Reading a nanobody interface, mutation by mutation

The target is a Streptomyces protein of peptidase inhibitor family I36, and the sequence here may be just one domain of it. The site is a patch of strands and loops that mixes aromatic side chains with acidic ones.

Target sequence: MTRTPIRRRVAAVATTALLALGTGALSASPASAAPAGCPSGAACIYGGPDGSGGVTNQYWSRGVHKLYNQVGVHTVFNNQTDDWKFQLCRGSNGEDCDWTFYEGAWTDLDLTPFNSVIVSP

The binder is a 124-residue nanobody, whose binding loops are called CDR1, CDR2 and CDR3.

Starting sequence: QVQLVESVGGLVQPGDSLRLSCAASGPTFGAIVLAWFRQVPGKEREFVSHILAKGRAKYADSVEGRFTISRDSAKRTVYLQMNTLAPEDTAAYYCAALNPRTTSPEKAEGYGSWGQGTLVTVSS

The two are predicted to dock like this:
Amino acid sequence: MTRTPIRRRVAAVATTALLALGTGALSASPASAAPAGCPSGAACIYGGPDGSGGVTNQYWSRGVHKLYNQVGVHTVFNNQTDDWKFQLCRGSNGEDCDWTFYEGAWTDLDLTPFNSVIVSP
Amino acid sequence: QVQLVESVGGLVQPGDSLRLSCAASGPTFGAIVLAWFRQVPGKEREFVSHILAKGRAKYADSVEGRFTISRDSAKRTVYLQMNTLAPEDTAAYYCAALNPRTTSPEKAEGYGSWGQGTLVTVSS
């Protein structure tokens, strides 16, 4: 007597569930790679958007750092480790910080309103 | 704005495992802290887990050791592997994306985008 293995039920479930879950990925754009050039352990601002213009500002040390002449859209990348944060602040001394980059986060951001950054654990 | 779509949940027995997925779309997909919350009717949404862009994760005490959050950046998908399920895990599960204008990654108020939710029922 040959028994039909229960594998057919698993295969049917795998076909339906895997294809349905897999097609969910088709509704999303491919993820962009993190911008190049920011050393591990640093938070970085780039000269332009899309990782363009190279890294123009690197931040390694805890504290408030003033921003100068940051007009228009720039790539910002927090490549720090150990759950350190990088914040963009409207005040020049770390006041009114309304954009927080957690470990590994990056985006293009209009930096015109920002006048300081905070590096903190 | 980020759009979030959860997989179908399910009805399971105590001790079973279930894996949820959530597909993210939108312009900030590579930079986002992603999270799972859950809600029992009549109660506030409860933090379950979040994952940072580089994969660092945090868990509520009630699920640590049983649940695992992960992400696949190529597929723009976050997962919640739920092991050793118990009746107290019965809830609607929500995928969420952190509002970058806040510093509250363990509180629902810190999240700016939400999925519609998916029901997980663990029979008693």

Residues are numbered sequentially along each chain, without an antibody numbering scheme. All structures and binding effects here come from computation, not from measurement. Each candidate carries mutations in the binder and is compared with the baseline, the best design up to that point.

1. What happens when threonine 103, in CDR3, is changed to arginine? The mutation is predicted to be harmless, but no improvement. Threonine only grazes the target's Gln87, Thr100 and Tyr102, while the longer arginine hydrogen bonds to Gln87. The binder also shifts, gaining and losing contacts elsewhere, so a new bond need not mean a net gain. The baseline stays.

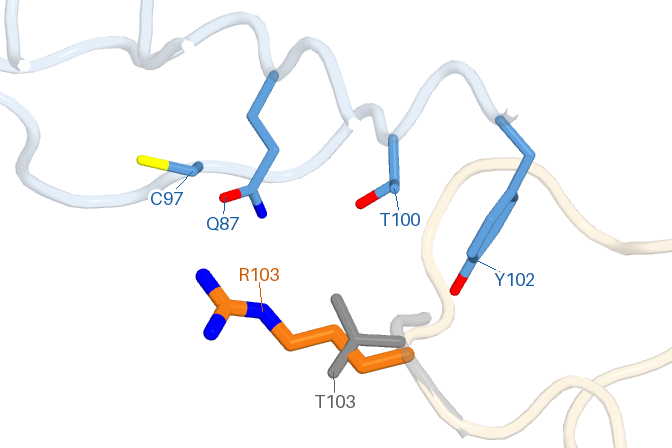
Threonine 103 to arginine near target Gln87, Thr100 and Tyr102, with the old side chain gray, the new one orange and target residues blue. The close-ups each come from a single predicted structure, whose polar contacts are dashed; the discussion ignores those that don't recur across predictions.

2. How does lysine 54 to serine, in CDR2, fare? The modelled interaction gets stronger. Lysine reaches out to hydrogen bond with the target's Asn79. Serine gives that up and bonds to the target's Glu103, including a backbone-to-backbone link. The binder shifts, bringing its Leu52 against target Tyr102 and its Ala53 against target Ala105. A small polar side chain probably lets the loop sit closer. This candidate becomes the baseline.

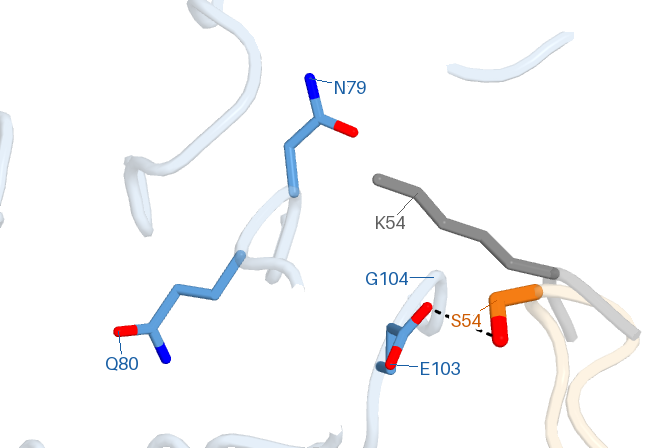
Lysine 54 to serine, with target Asn79, Gln80, Glu103 and Gly104.

3. What comes of combining threonine 28 to asparagine, arginine 56 to serine, leucine 98 to phenylalanine and arginine 101 to serine? The candidate ranks far worse and is dropped. In CDR1, Asn28 gains a hydrogen bond to target Thr107, and in CDR3, Phe98 still meets target Tyr102. But the serines forfeit salt bridges, from binder position 56 to target Glu103 and from position 101 to target Asp98. Losing positive charge beside an acidic surface is a plausible cause, though no single mutation can be blamed.

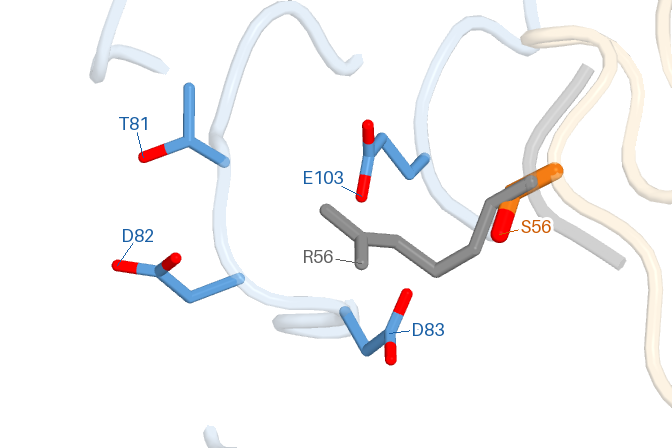
Arginine 56 to serine, with target Thr81, Asp82, Asp83 and Glu103.

4. What about arginine 56 to glutamate on its own? The predicted effect is strongly negative, and the model finds no reliable placement for the binder. This CDR2 arginine lies against the target's Asp82 and Asp83 and forms a salt bridge with Glu103. Glutamate would put a negative charge among those acids, which likely repel it. Arg56 stays.

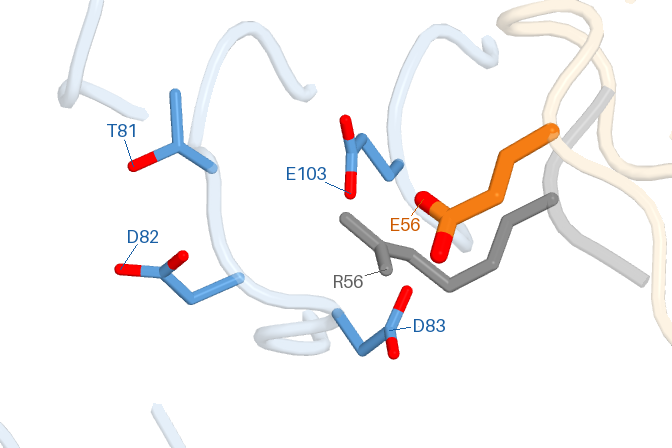
Arginine 56 to glutamate, with target Thr81, Asp82, Asp83 and Glu103.

5. Where do leucine 52 to arginine, arginine 56 to alanine, proline 100 to isoleucine and threonine 102 to histidine lead together? By the model, this candidate is much less likely to bind, and its position on the target is uncertain. In the baseline, binder Leu52 and Thr102 engage target Tyr102, while binder Pro100 rests on target Trp99 and bonds to the backbone of Thr100. All these residues are replaced, along with the salt-bridging Arg56, so their effects cannot be separated. None of the mutations is kept.

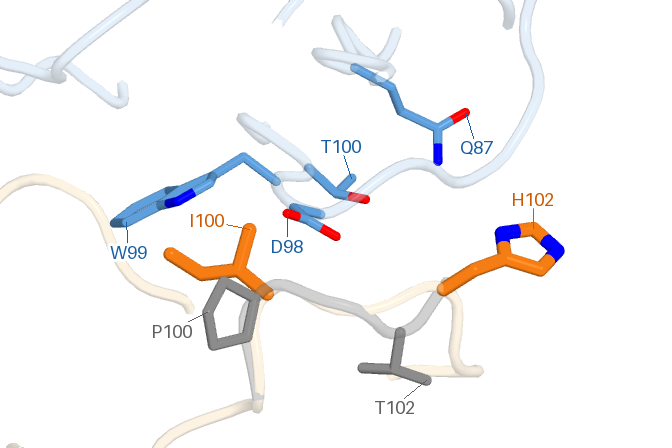
Proline 100 to isoleucine and threonine 102 to histidine, laid onto the earlier design's pose, with target Gln87, Asp98, Trp99 and Thr100.

6. Does arginine 101 to lysine, in CDR3, make a difference? The predicted effect is neutral. Lysine keeps the positive charge and the contact with the target's Asp98, but loses the salt bridge. That particular bridge therefore seems dispensable, at least while a basic residue remains nearby. The baseline is unchanged.

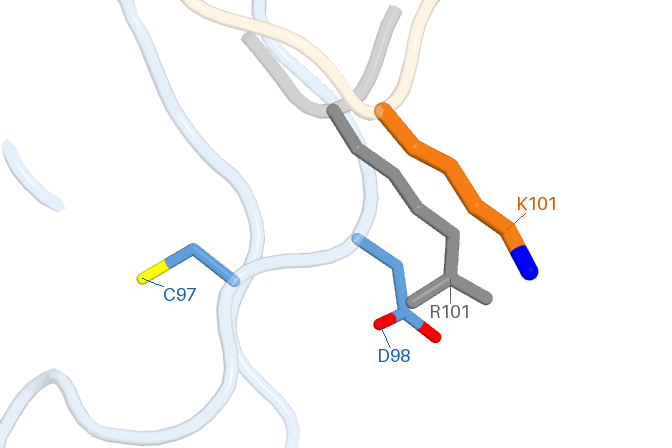
Arginine 101 to lysine, with target Cys97 and Asp98.

7. How does serine 54 to arginine compare? It ranks worse. Arginine hydrogen bonds to the target's Asn79 and the backbone of Gln80, but abandons serine's bonds to Glu103. The binder shifts, and its Ala53 and Thr102 lose their contacts with target Ala105 and Tyr102. Like the original lysine, a long side chain appears to reach a different partner at the expense of a close fit. Ser54 stays.

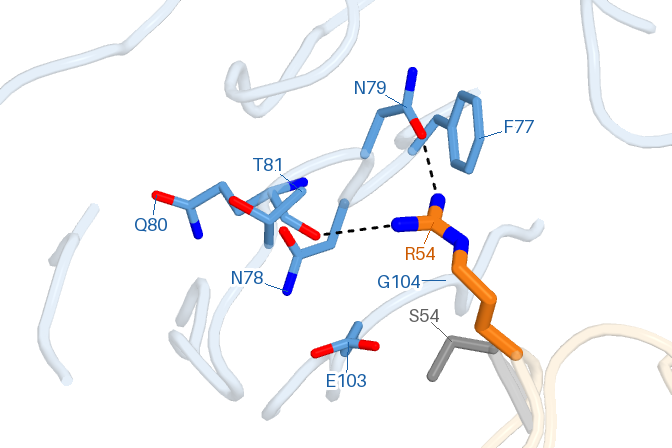
Serine 54 to arginine, with target Asn79, Gln80, Glu103 and Gly104.

8. What does leucine 52 to phenylalanine do in CDR2? The modelled interaction gets weaker, so leucine is retained. The ring keeps the contact with the target's Tyr102 and also touches Glu103, while the binder's Arg56 and Lys58 gain salt bridges to target Asp83. These apparent gains do not explain the result, and they warn against judging a design by its contacts alone.

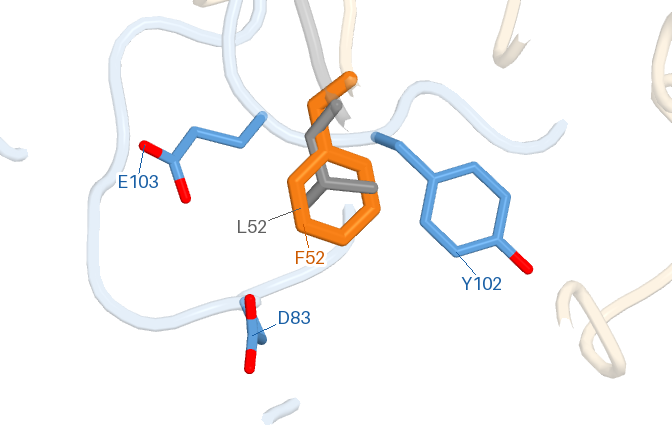
Leucine 52 to phenylalanine, with target Asp83, Tyr102 and Glu103.

9. And serine 54 to glutamate? This mutation is predicted to be very harmful, and no trustworthy binding arrangement emerges. Serine hydrogen bonds to the target's Glu103, whereas glutamate would bring a longer, like-charged side chain to the same spot. Repulsion and crowding are both plausible. The baseline keeps its serine.

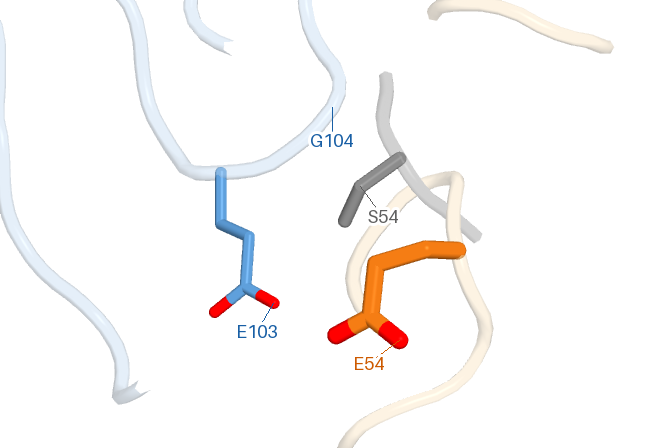
Serine 54 to glutamate, with target Glu103 and Gly104.

10. What is the joint effect of arginine 56 to asparagine, proline 100 to alanine, arginine 101 to phenylalanine and threonine 103 to serine? The candidate ranks much worse, and the model cannot place it with confidence. It removes the arginines that pair with target Glu103 and Asp98, and the proline that lies against target Trp99. Every candidate so far that replaces Arg56 does badly, which is suggestive, but the other mutations may contribute here. The baseline stands.

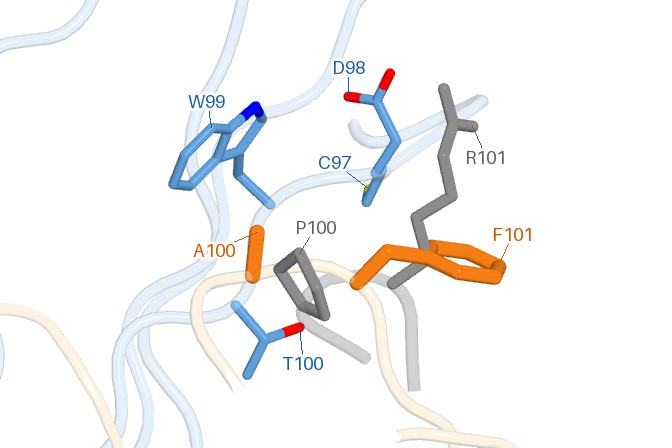
Proline 100 to alanine and arginine 101 to phenylalanine, with target Cys97, Asp98, Trp99 and Thr100.

11. What follows from glycine 30 to asparagine, in CDR1? The predicted effect is strongly positive. Glycine only skims the target strand from Gly104 to Trp106. Asparagine lies against target Trp106 and hydrogen bonds to the backbone of the target's Ala31. The backbones of binder Asn30 and Ala31 both now bond to that of Trp106. Replacing a flexible glycine may steady the loop in a shape that pairs with the strand. This is the new baseline.

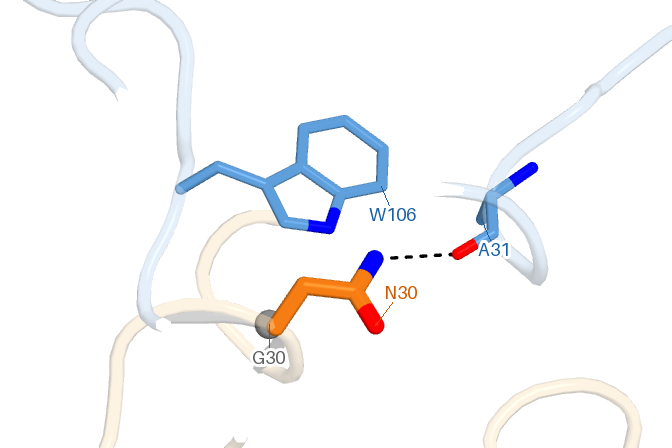
Glycine 30 to asparagine, with the old binder laid onto the new pose, beside target Ala31 and Trp106.

12. Next door in the binder, what does alanine 31 to valine do? The candidate is less likely to bind, by the model. Valine touches the target's Trp99, Phe101 and Ala105, but alanine's backbone bond to Trp106 disappears, as does the contact of binder Thr28 with target Trp99. The branched side chain may push the loop off the strand. Alanine stays.

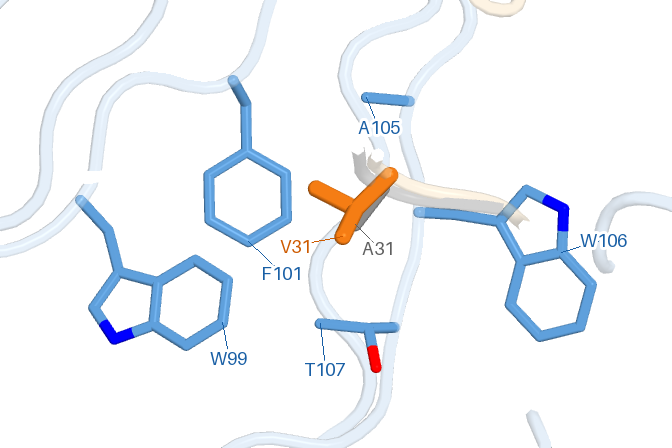
Alanine 31 to valine, with target Trp99, Phe101, Ala105, Trp106 and Thr107.

13. Does threonine 103 to leucine change the picture? The modelled interaction is about as strong as before. Leucine reaches the target's Lys85, which threonine does not, while binder Pro105 loses touch with target Tyr102. With arginine also neutral here, this looks like a tolerant position at the rim of the interface. The baseline keeps threonine.

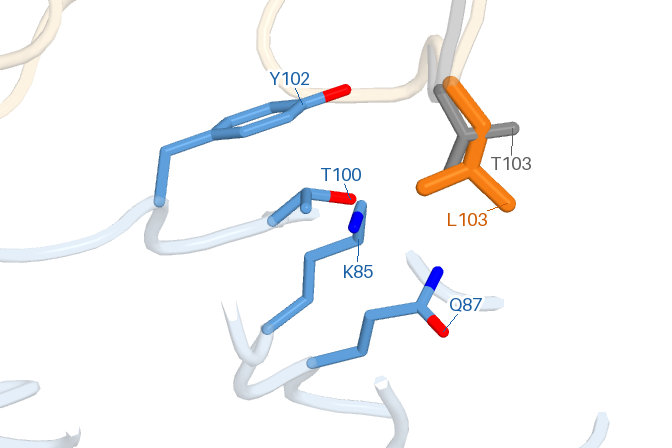
Threonine 103 to leucine, with target Lys85, Gln87, Thr100 and Tyr102.

14. How does leucine 98 to tryptophan, in CDR3, turn out? It ranks far worse and is discarded. Tryptophan still meets the target's Tyr102 and adds Thr100, but the backbone of binder Thr102 loses its hydrogen bond to that tyrosine. The same bond vanishes in candidate 3, which has phenylalanine here among other mutations. A bulky ring probably disturbs the fit around the tyrosine.

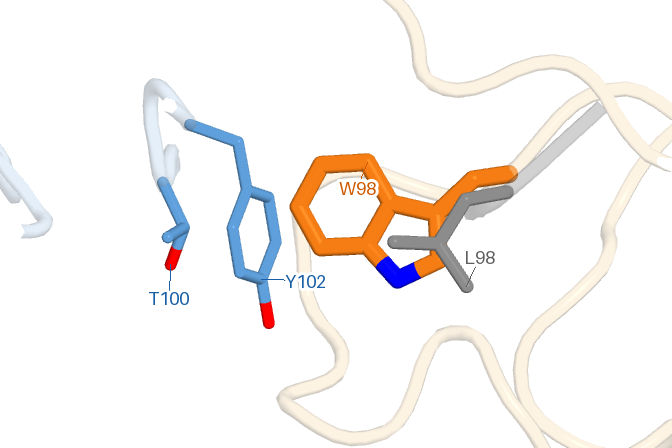
Leucine 98 to tryptophan, with target Thr100 and Tyr102.

15. What if asparagine 30 is changed to arginine? The predicted effect is negative. Arginine still touches the target's Ala31 and Trp106, but makes none of asparagine's hydrogen bonds, and the neighboring binder Ala31 loses its backbone bond to Trp106 too. Simply having a side chain here seems insufficient, and the compact amide appears to suit the strand pairing better. Asn30 stays.

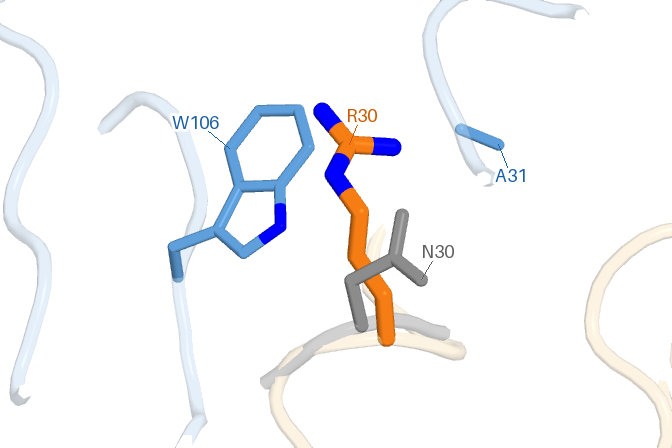
Asparagine 30 to arginine, with target Ala31 and Trp106.

16. What do threonine 28 to histidine, arginine 101 to lysine, threonine 102 to serine and proline 105 to arginine do together? The set is predicted to be helpful and becomes the baseline. His28 keeps the contact with target Trp99 and adds a hydrogen bond to Thr107. Arg105 stays against target Tyr102 and adds a salt bridge to Asp83. Binder Ser102 preserves the backbone bond to that tyrosine, while Lys101 touches target Asp98 without arginine's salt bridges. Other contacts go, including Asn30's bond to target Ala31. The new bonds may outweigh the losses, but no one mutation can take the credit.

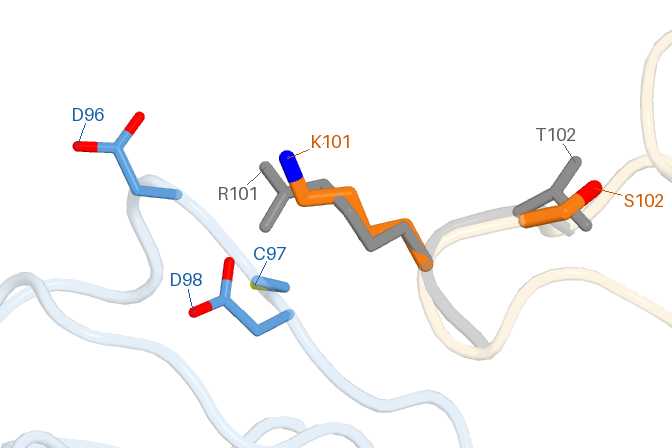
Arginine 101 to lysine and threonine 102 to serine, with target Asp96, Cys97 and Asp98.

Candidate 16 is the best design overall. It carries its own four mutations plus lysine 54 to serine and glycine 30 to asparagine, ranks far better than the start, and has a confidently predicted interface.

Final sequence: QVQLVESVGGLVQPGDSLRLSCAASGPHFNAIVLAWFRQVPGKEREFVSHILASGRAKYADSVEGRFTISRDSAKRTVYLQMNTLAPEDTAAYYCAALNPKSTSREKAEGYGSWGQGTLVTVSS

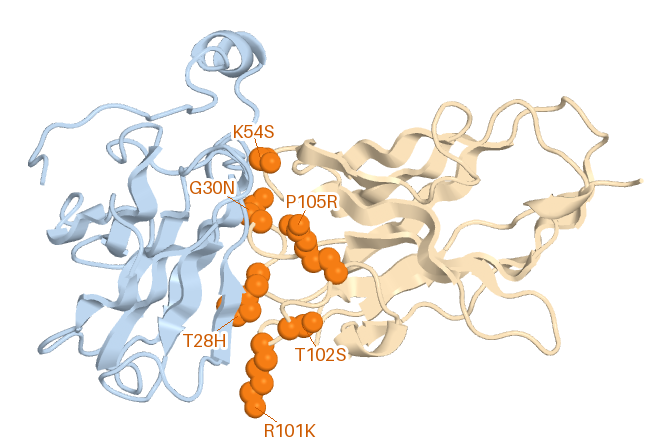
The whole final complex, with the target pale blue, the binder pale orange and side chains that differ from the start as orange spheres.

So what does this target want? The predictions favor a close fit along its stretch from Trp99 to Thr107, with backbone hydrogen bonds from binder Asn30 to Trp106, Ser54 to Glu103 and Pro100 to Thr100. That suggests compact polar side chains at binder positions 30 and 54, and a small alanine at 31. Around target Tyr102, they favor leucines at binder positions 52 and 98, with the backbone of position 102 free to bond to the tyrosine.

Facing the target's Asp83 and Glu103, the predictions favor positive charge, most clearly the binder's Arg56. His28 and Arg105 fit well, though they are supported only as part of a group. Binder position 101 accepts arginine or lysine, and 103 is permissive. The changes to avoid, by the model, are glutamate at binder positions 54 or 56, long basic side chains at 30 or 54, valine at 31, and aromatic bulk at 52 or 98.